Biochemist: The target is an Stp1/IreP family PP2C-type Ser/Thr phosphatase from Bacillota.

Its sequence is: MNSFGITDRGKVRRENQDSFLIERIDERGCLIAVLCDGMGGERAGNIASDLAAKAFVAYVSEKLSASKAERPDIRSMMTKACNEANNMVYGYSCFDSNYTGMGTTLVAAVVEENRVFVLNVGDSRAYRISKNKLTQITKDHSLVQEMLDRGELTPEEAYRHPRKNVITRALGVDENVPSDIFVPRLLKGDLLMLCSDGLTNMLTEKDILEFAKIYRDPLSLGRVLMDEALRRGARDNVTIVIISK

The starting minibinder is: GVAIIHVSDNFNEAAVDRMERIFKEAGLDDVKIQRVRDEDGEVDSAQVFMKRSSDEPGGDIQVLPDPDDPEKKLIVVNNGAIIRARVTVYYV

Computed backbone of the complex, before any changes:
């Protein structure tokens, strides 16, 4: 398995409030990837995303390394890791008033030889990219996604909606946060991509697929997507994690 | 600086109660312990929130390597008490 992660503040924002981590668990032959898009005051968002990413990876890494099971329950482990991360961000925001209101999205993947698990809270995304098709694995926790689900908007109307940036779930907001888990089928040669909305606000899914047809390795694809987002004026922080099987 | 100390691995209710008592006896009023419970309601781990850097010498709390167990750390309190646990440190 090959992987690559890249993050950039972008052209407009004063700070980079995105965070990502990629960790290999060699004794399990698996890879953990997480991406968090922080929000709150400029410093608070950075703290929220960094804490959440680190707490999630630490929990999963610890449990996988300690487990004697041949096929551990990755879904349960990821859900508990997300709960630990939420407890940490929310708990600290309540403890130190300088961080009141801080929060973050979280999208994560645990990739094994034969299994892939994805967990999502918020509007950061995971995509499966085959040679000719790009498919969003996650469903955004956003106001416009709820309106789409109810039939109140077309995809075009949602894309340009004045409140398209309103999310409905985040870590750090409440004592409890519901997460979504997905078990996508990832074939040999497919790519798994995690990204913050800074990428998808600059590049369409068609744009991303066209680059992915040419650049099939994680490093080359991640760099060209980042370079293009920056060339288009990256209005927000941009973070990309790509994994190949 | 250090803002959160997460303690885990065989960290039960009695261990958290002991740690809380130690911090109280040491006069650490600006430290908060948040218990993390599993689905059965049993303490699984704890998150210790603080505003001080734990990596500063002479501070109220220091986190040091455990010379006898590479998987663990020592939480050294200013009153001389030592808590041995699996520890992850988070900075803000």
């Amino acid at each position: 398995m090959n992987s690559f992660g890249i993050t950039d503040r972008g052209k407009v924002r004063r700070e980079n409030q995105d965070s990502f981590l990629i960790e290999r668990i060699d004794e399990r032959g698996c890879l953990i990837a997480v991406l968090c898009d922080g929000m709150g005051g400029e410093r608070a968002g950075n703290i929220a995303s960094d804490l959440a990413a680190k707490a999630f990876v630490a929990y999963v890494s610890e449990k996988l390394s300690a487990s004697k099971a041949e096929r551990p329950d990755i879904r349960s482990m990821m859900t508990k890791a997300c709960n630990e991360a939420n407890n940490m961000v929310y708990g600290y925001s309540c403890f130190d008033s300088n961080y009141t209101g801080m929060g973050t999205t979280l999208v994560a993947a645990v990739v094994e030889e034969n299994r892939v698990f994805v967990l999502n809270v918020g509007d950061s995304r995971a995509y499966r990219i085959s040679k000719n098709k790009l498919t969003q694995i996650t469903k955004d926790h956003s106001l416009v996604q709820e309106m789409l689900d109810r039939g109140e908007l077309t995809p075009e109307e949602a894309y340009r909606h004045p409140r398209k940036n309103v999310i409905t779930r985040a870590l750090g907001v409440d004592e409890n946060v519901p997460s979504d888990i997905f078990v996508p089928r990832l074939l040999k040669g497919d790519l798994l991509m995690l990204c913050s909305d800074g990428l998808t606000n600059m590049l369409t899914e068609k744009d991303i697929l066209e680059f992915a047809k040419i650049y099939r390795d994680p490093l080359s694809l991640g760099r060209v997507l980042m370079d293009e987002a920056l060339r288009r004026g990256a209005r927000d922080n941009v973070t990309i994690v790509i994994i190949s099987k | 600086g250090v803002a959160i100390i997460h303690v885990s691995d065989n960290f039960n209710e009695a261990a958290v109660d002991r740690m809380e008592r130690i911090f109280k006896e040491a006069g650490l009023d600006d430290v908060k312990i948040q218990r993390v419970r599993d689905e059965d309601g049993e303490v699984d781990s704890a998150q210790v929130f603080m505003k001080r850097s734990s990596d500063e010498p002479g501070g109220d709390i220091q986190v040091l390597p455990d010379p006898d167990d590479p998987e663990k750390k020592l939480i050294v309190v200013n009153n001389g008490a030592i808590i041995r646990a699996r520890v992850t440190v988070y900075y803000v």

Structural biologist: All structures and mutation effects here come from computation, not from experiment.

Biochemist: What does Gln34His do in the binder's second strand?

Structural biologist: It is predicted to be very damaging. Gln34 only grazes the target's Asn87 and Gly91, yet with histidine the binder cannot be placed reliably. Such light contacts don't explain so large an effect.

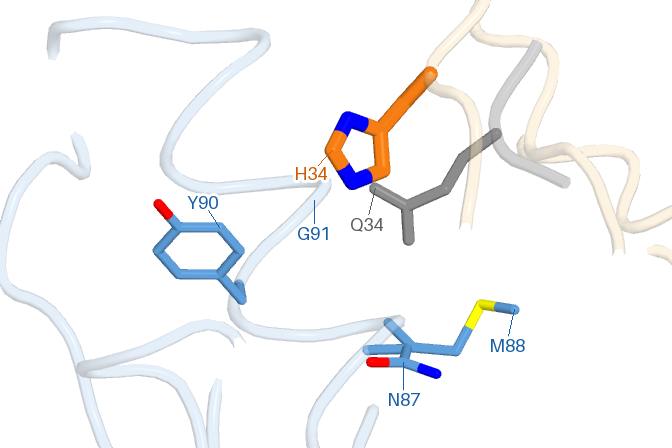
Gln34His is shown near target Asn87, Met88, Tyr90 and Gly91, with the old side chain gray, the new one orange and target residues blue. Only one of the repeated predictions is pictured each time, with dashes for its possible hydrogen bonds; the text goes by what most predictions agree on, which may be fewer bonds.

Biochemist: And Lys72Arg, in a loop?

Structural biologist: This variant is less likely to bind, by the model. Lys72 has no lasting contact with the target and arginine keeps the charge, so it is unclear why the binding arrangement becomes uncertain.

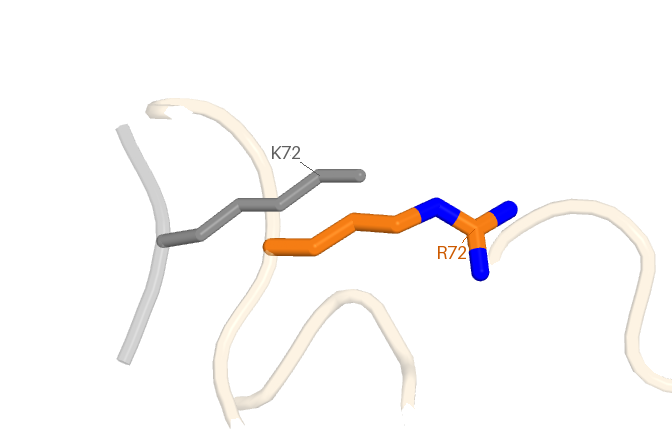
Lys72Arg is shown with no target residue close enough to draw.

Biochemist: How about Ile4Phe in the first strand?

Structural biologist: That is computed to be strongly unfavorable. Ile4 rests against the target's hydrophobic Leu51 and Met88, whereas phenylalanine yields no dependable complex. The ring may be too bulky for that space.

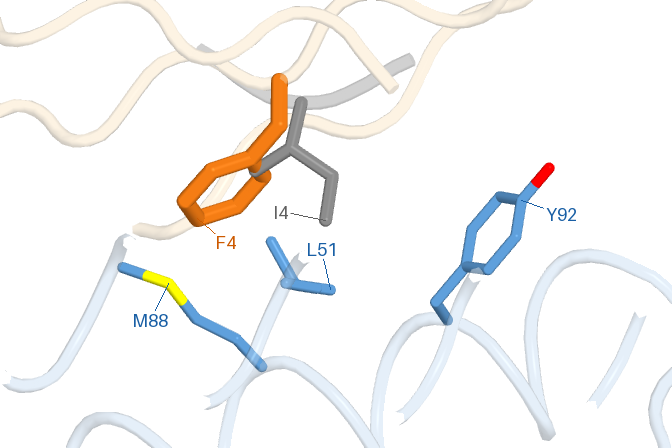
Ile4Phe appears beside target Leu51, Met88 and Tyr92.

Biochemist: What happens with Ser45Met in the third strand?

Structural biologist: By the model, it is far less likely to bind. Ser45 hydrogen-bonds to the target's Glu84. Methionine is longer and has no hydroxyl to offer the carboxylate, which may be why no convincing complex emerges.

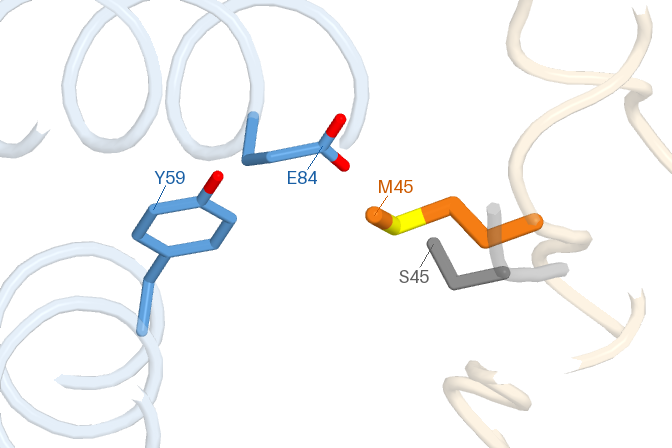
Ser45Met is drawn with target Tyr59 and Glu84.

Biochemist: What about the loop mutation Asp30Gln?

Structural biologist: It is predicted to be tolerated, with no real change. Either residue just brushes the target's Phe95, so the negative charge seems dispensable. The parent sequence, our best so far, is still the starting one.

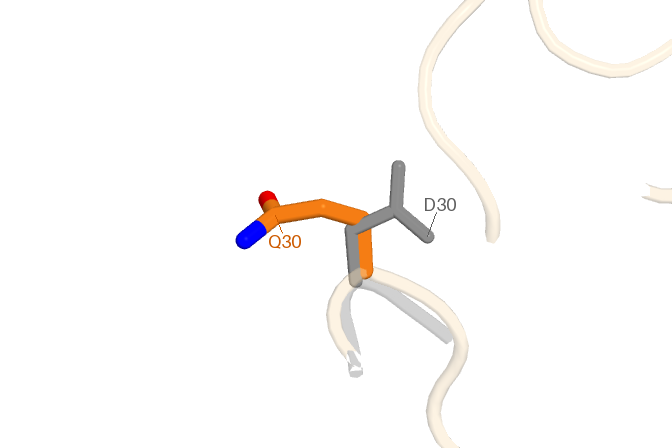
Asp30Gln appears with no target residue in drawing range.

Biochemist: And Gln47Phe in the third strand?

Structural biologist: This is computed to be strongly favorable, and the variant becomes the parent sequence. Gln47 hydrogen-bonds to the side chain and backbone of the target's Glu84 and lies against Asn87 and Met88. Phenylalanine gives up those bonds and packs against all of these residues.

The binder's Gln34 also settles against target Asn87 and Gly91, and its Val36 reaches Asn87, while its Tyr90 leaves target Ala55. This stretch of helix seems to suit a broad nonpolar face better than an amide.

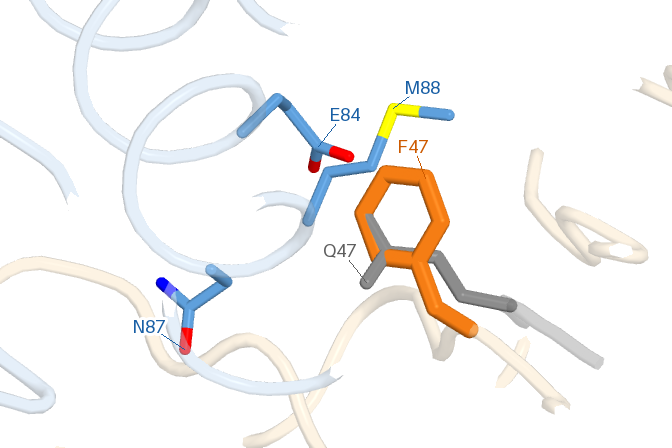
Gln47Phe is shown with target Glu84, Asn87 and Met88.

Biochemist: On that background, what does Thr88Arg do in the sixth strand?

Structural biologist: It is computed to be about neutral and isn't kept. The binder's Thr88 has no consistent partner, while arginine touches target Ala58 and forms a salt bridge with Glu84. That glutamate also gains packing from the binder's His6, but loses its contact with Val36 and its hydrogen bond from Ser45. The gains and losses may cancel.

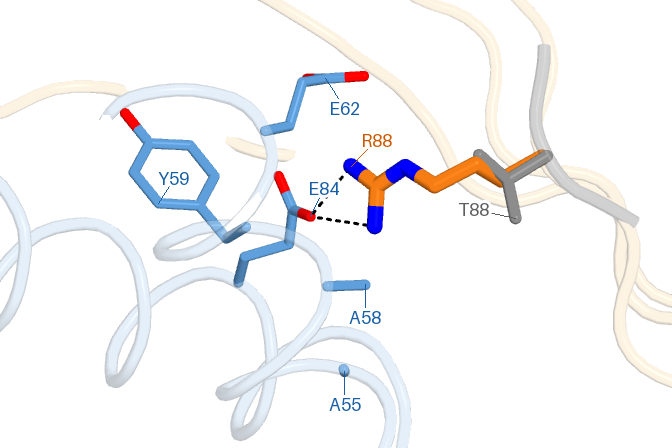
Thr88Arg appears among target Ala55, Ala58, Tyr59, Glu62 and Glu84.

Biochemist: How does Glu39Arg, in a loop, fare?

Structural biologist: The mutation is predicted to be damaging. Glu39 sits at the edge of contact with the target's Lys80, and arginine finds no regular partner. Reversing the charge may turn a weak attraction into repulsion.

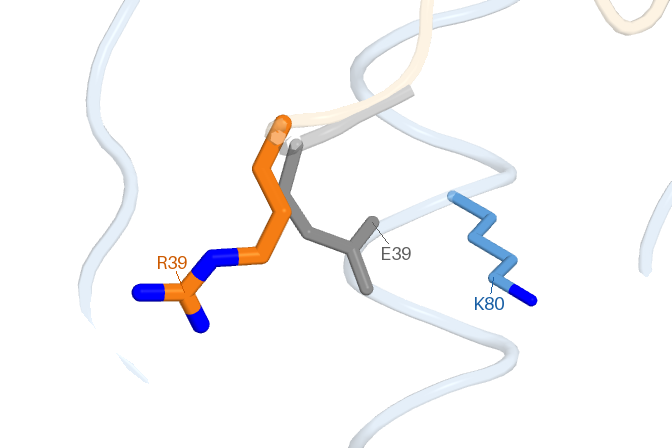
Glu39Arg is drawn near target Lys80.

Biochemist: What does Phe47Leu give?

Structural biologist: A variant much less likely to bind, by the model. Leucine still meets the target's Asn87 and Met88 but misses Glu84. The binder's Gln34 also loses its hydrogen bond to Asn87 and its packing against Asn87 and Gly91. Hydrophobicity alone appears insufficient without the ring's size and shape.

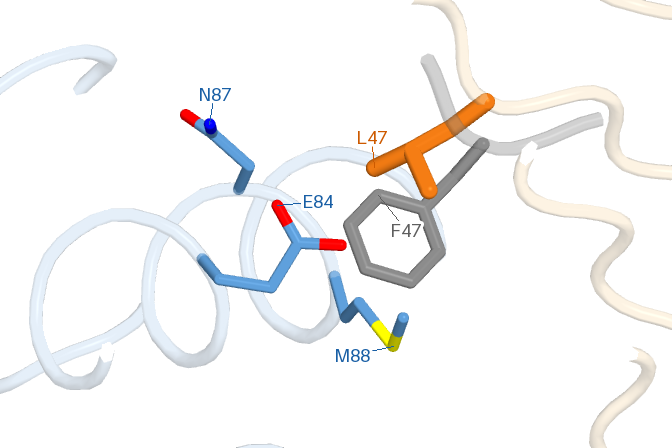
Phe47Leu is shown beside target Glu84, Asn87 and Met88.

Biochemist: And Asp30Glu, in the loop?

Structural biologist: It is predicted to be advantageous, so Glu30 joins Phe47 in the parent sequence. Glutamate carries the same charge on a longer side chain, but like aspartate it only skims the target's Phe95. The contacts don't account for the gain.

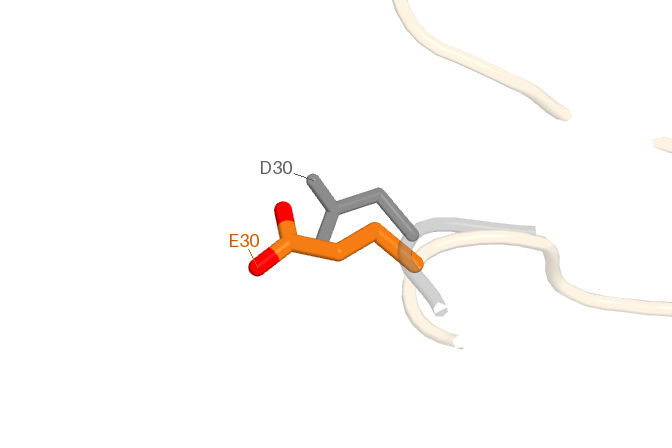
Asp30Glu is shown with no target residue near enough to include.

Biochemist: What about Val92Lys at the binder's C-terminus?

Structural biologist: That is computed to be highly unfavorable. Val92 nestles against the target's Ile47, Leu51 and Tyr92, and with lysine the binder has no trustworthy placement. Putting a charge into that hydrophobic patch is probably costly.

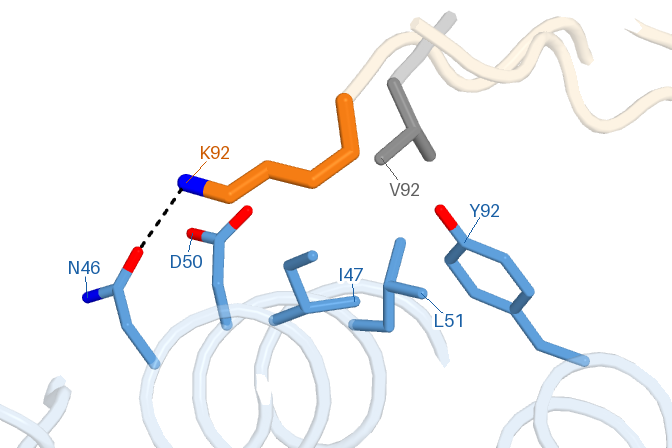
Val92Lys appears with target Asn46, Ile47, Asp50, Leu51 and Tyr92.

Biochemist: Back in the first strand, what does Ile4Val do?

Structural biologist: It is predicted to be severely damaging. Valine still touches target Leu51 and Met88, and the binder's Tyr90 picks up target Lys54 and Ala55. However, binder Val2 loses target Phe95, and binder Gln34 loses its hold on Asn87. With both a larger and a smaller side chain faring badly, isoleucine may provide the fit that seats the sheet.

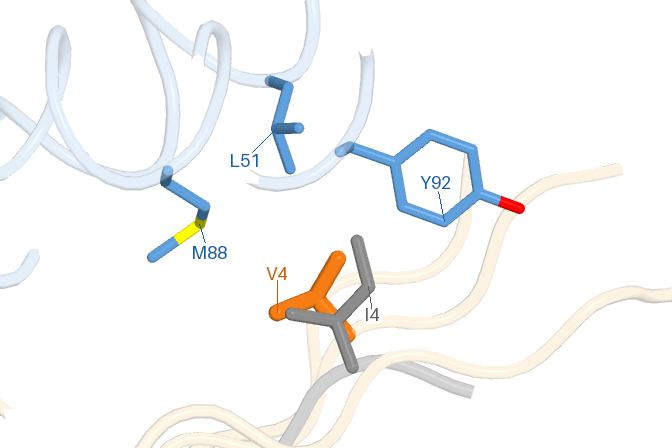
Ile4Val is drawn with target Leu51, Met88 and Tyr92.

Biochemist: And Lys51Ala in the third strand?

Structural biologist: By the model, this variant is less likely to bind. Lys51 leans on the target's Phe95, presumably through the hydrocarbon part of its side chain, and alanine scarcely reaches the ring.

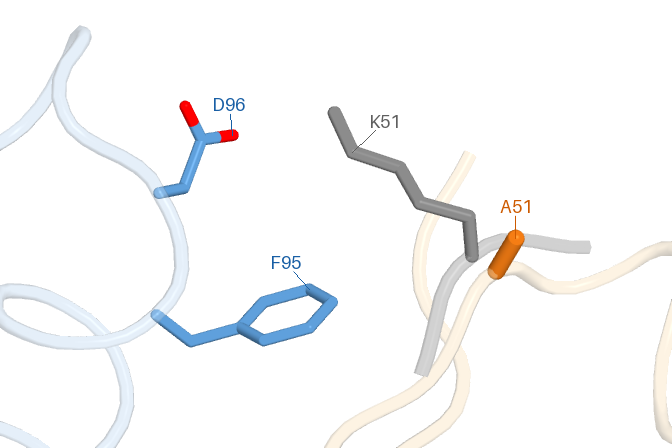
Lys51Ala is shown near target Phe95 and Asp96.

Biochemist: What is the effect of Arg37Glu in the second strand?

Structural biologist: It is computed to be very unfavorable. Arg37 makes a backbone hydrogen bond to the target's Asn83, while glutamate keeps no stable contact. The binder's Gln34 shifts its bond to the backbone of target Asn87 and leaves target Tyr90 and Gly91. New packing by the binder's own Tyr90 against target Lys54 and Ala55 apparently doesn't compensate.

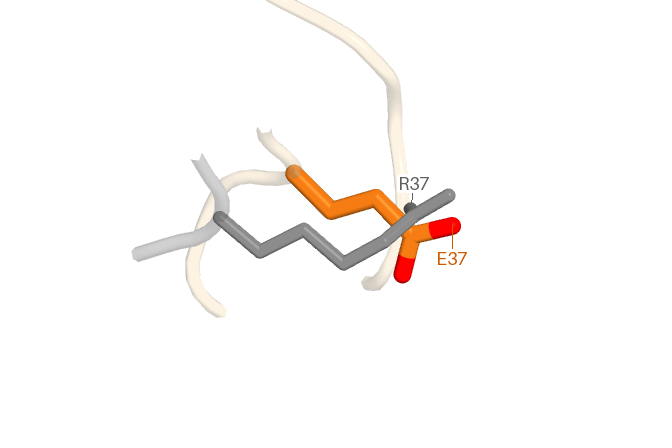
Arg37Glu appears with no target residue close enough to show.

Biochemist: How does Gln34Met, on the same strand, turn out?

Structural biologist: Far less likely to bind, by the model. In this parent sequence, Gln34 hydrogen-bonds to target Asn87 and Glu175 and lies against target Asn87, Tyr90 and Gly91. Methionine keeps only the packing with Asn87 and Gly91, suggesting that the amide matters. The binder's Val36 and Ser45 also lose target Glu84, and its Arg37 loses Asn83.

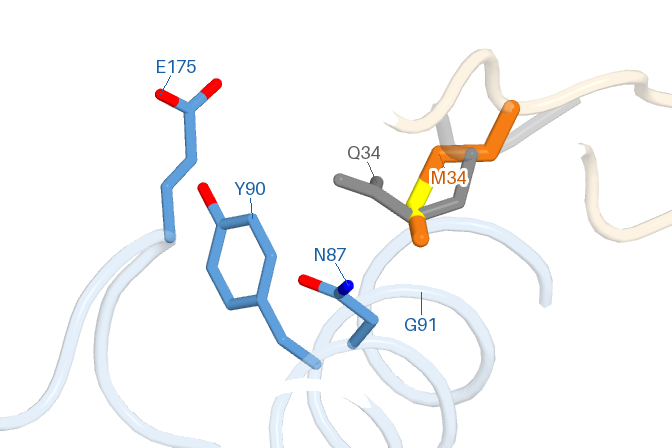
Gln34Met is drawn among target Asn87, Tyr90, Gly91 and Glu175.

Biochemist: And Arg37Ser?

Structural biologist: The mutation is predicted to be highly damaging. The backbone bond to target Asn83 disappears again, binder Gln34 leaves target Tyr90 and Gly91, and binder Val36 leaves Glu84. Serine is neutral, so an added negative charge cannot explain both results at this position. Arginine may help hold the strand where its backbone can reach the target.

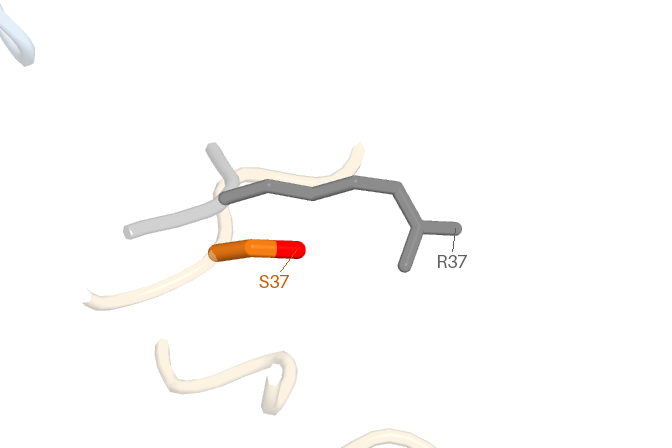
Arg37Ser is shown with no target residue within drawing distance.

Biochemist: Which design is best overall?

Structural biologist: The one carrying Gln47Phe and Asp30Glu. By the model, it is far more likely to bind than the starting design, and its interface is predicted with confidence.

Its sequence is: GVAIIHVSDNFNEAAVDRMERIFKEAGLDEVKIQRVRDEDGEVDSAFVFMKRSSDEPGGDIQVLPDPDDPEKKLIVVNNGAIIRARVTVYYV

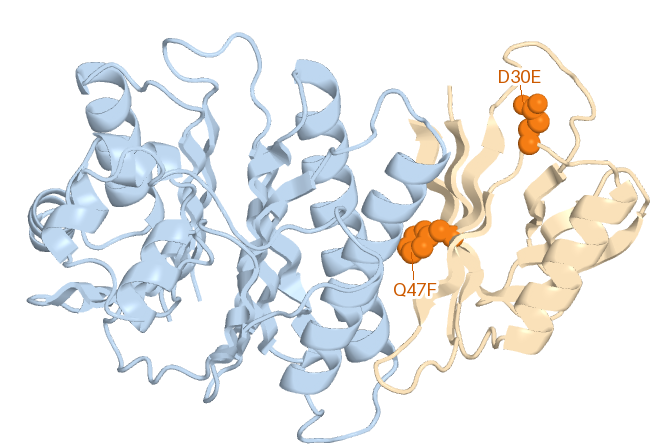
The whole complex shows the target in pale blue and the binder in pale orange, with binder Glu30 and Phe47 as orange spheres.

Biochemist: So what does this target want from a binder?

Structural biologist: The predictions favor a sheet that lays closely fitted nonpolar side chains on the target's helices. That means an aromatic ring at binder position 47 against target Glu84, Asn87 and Met88, isoleucine at 4 against Leu51 and Met88, and valine at 92 against Ile47, Leu51 and Tyr92. The binder's Val2, Lys32, Phe49 and Lys51 gather around target Phe95, with lysine preferred to alanine at 51.

Among the binder's polar residues, they favor glutamine at 34, serine at 45 and arginine at 37, along with glutamate at 30 for reasons that remain unclear. Its His6 and Arg86 pair with target Glu84 and Glu62 respectively, though no variant tests them. The predictions argue against resizing the binder's Ile4, shrinking Phe47, putting a charge at 92, reversing the charge at 39, or replacing the hydrogen-bonding side chains at 34 and 45 with methionine.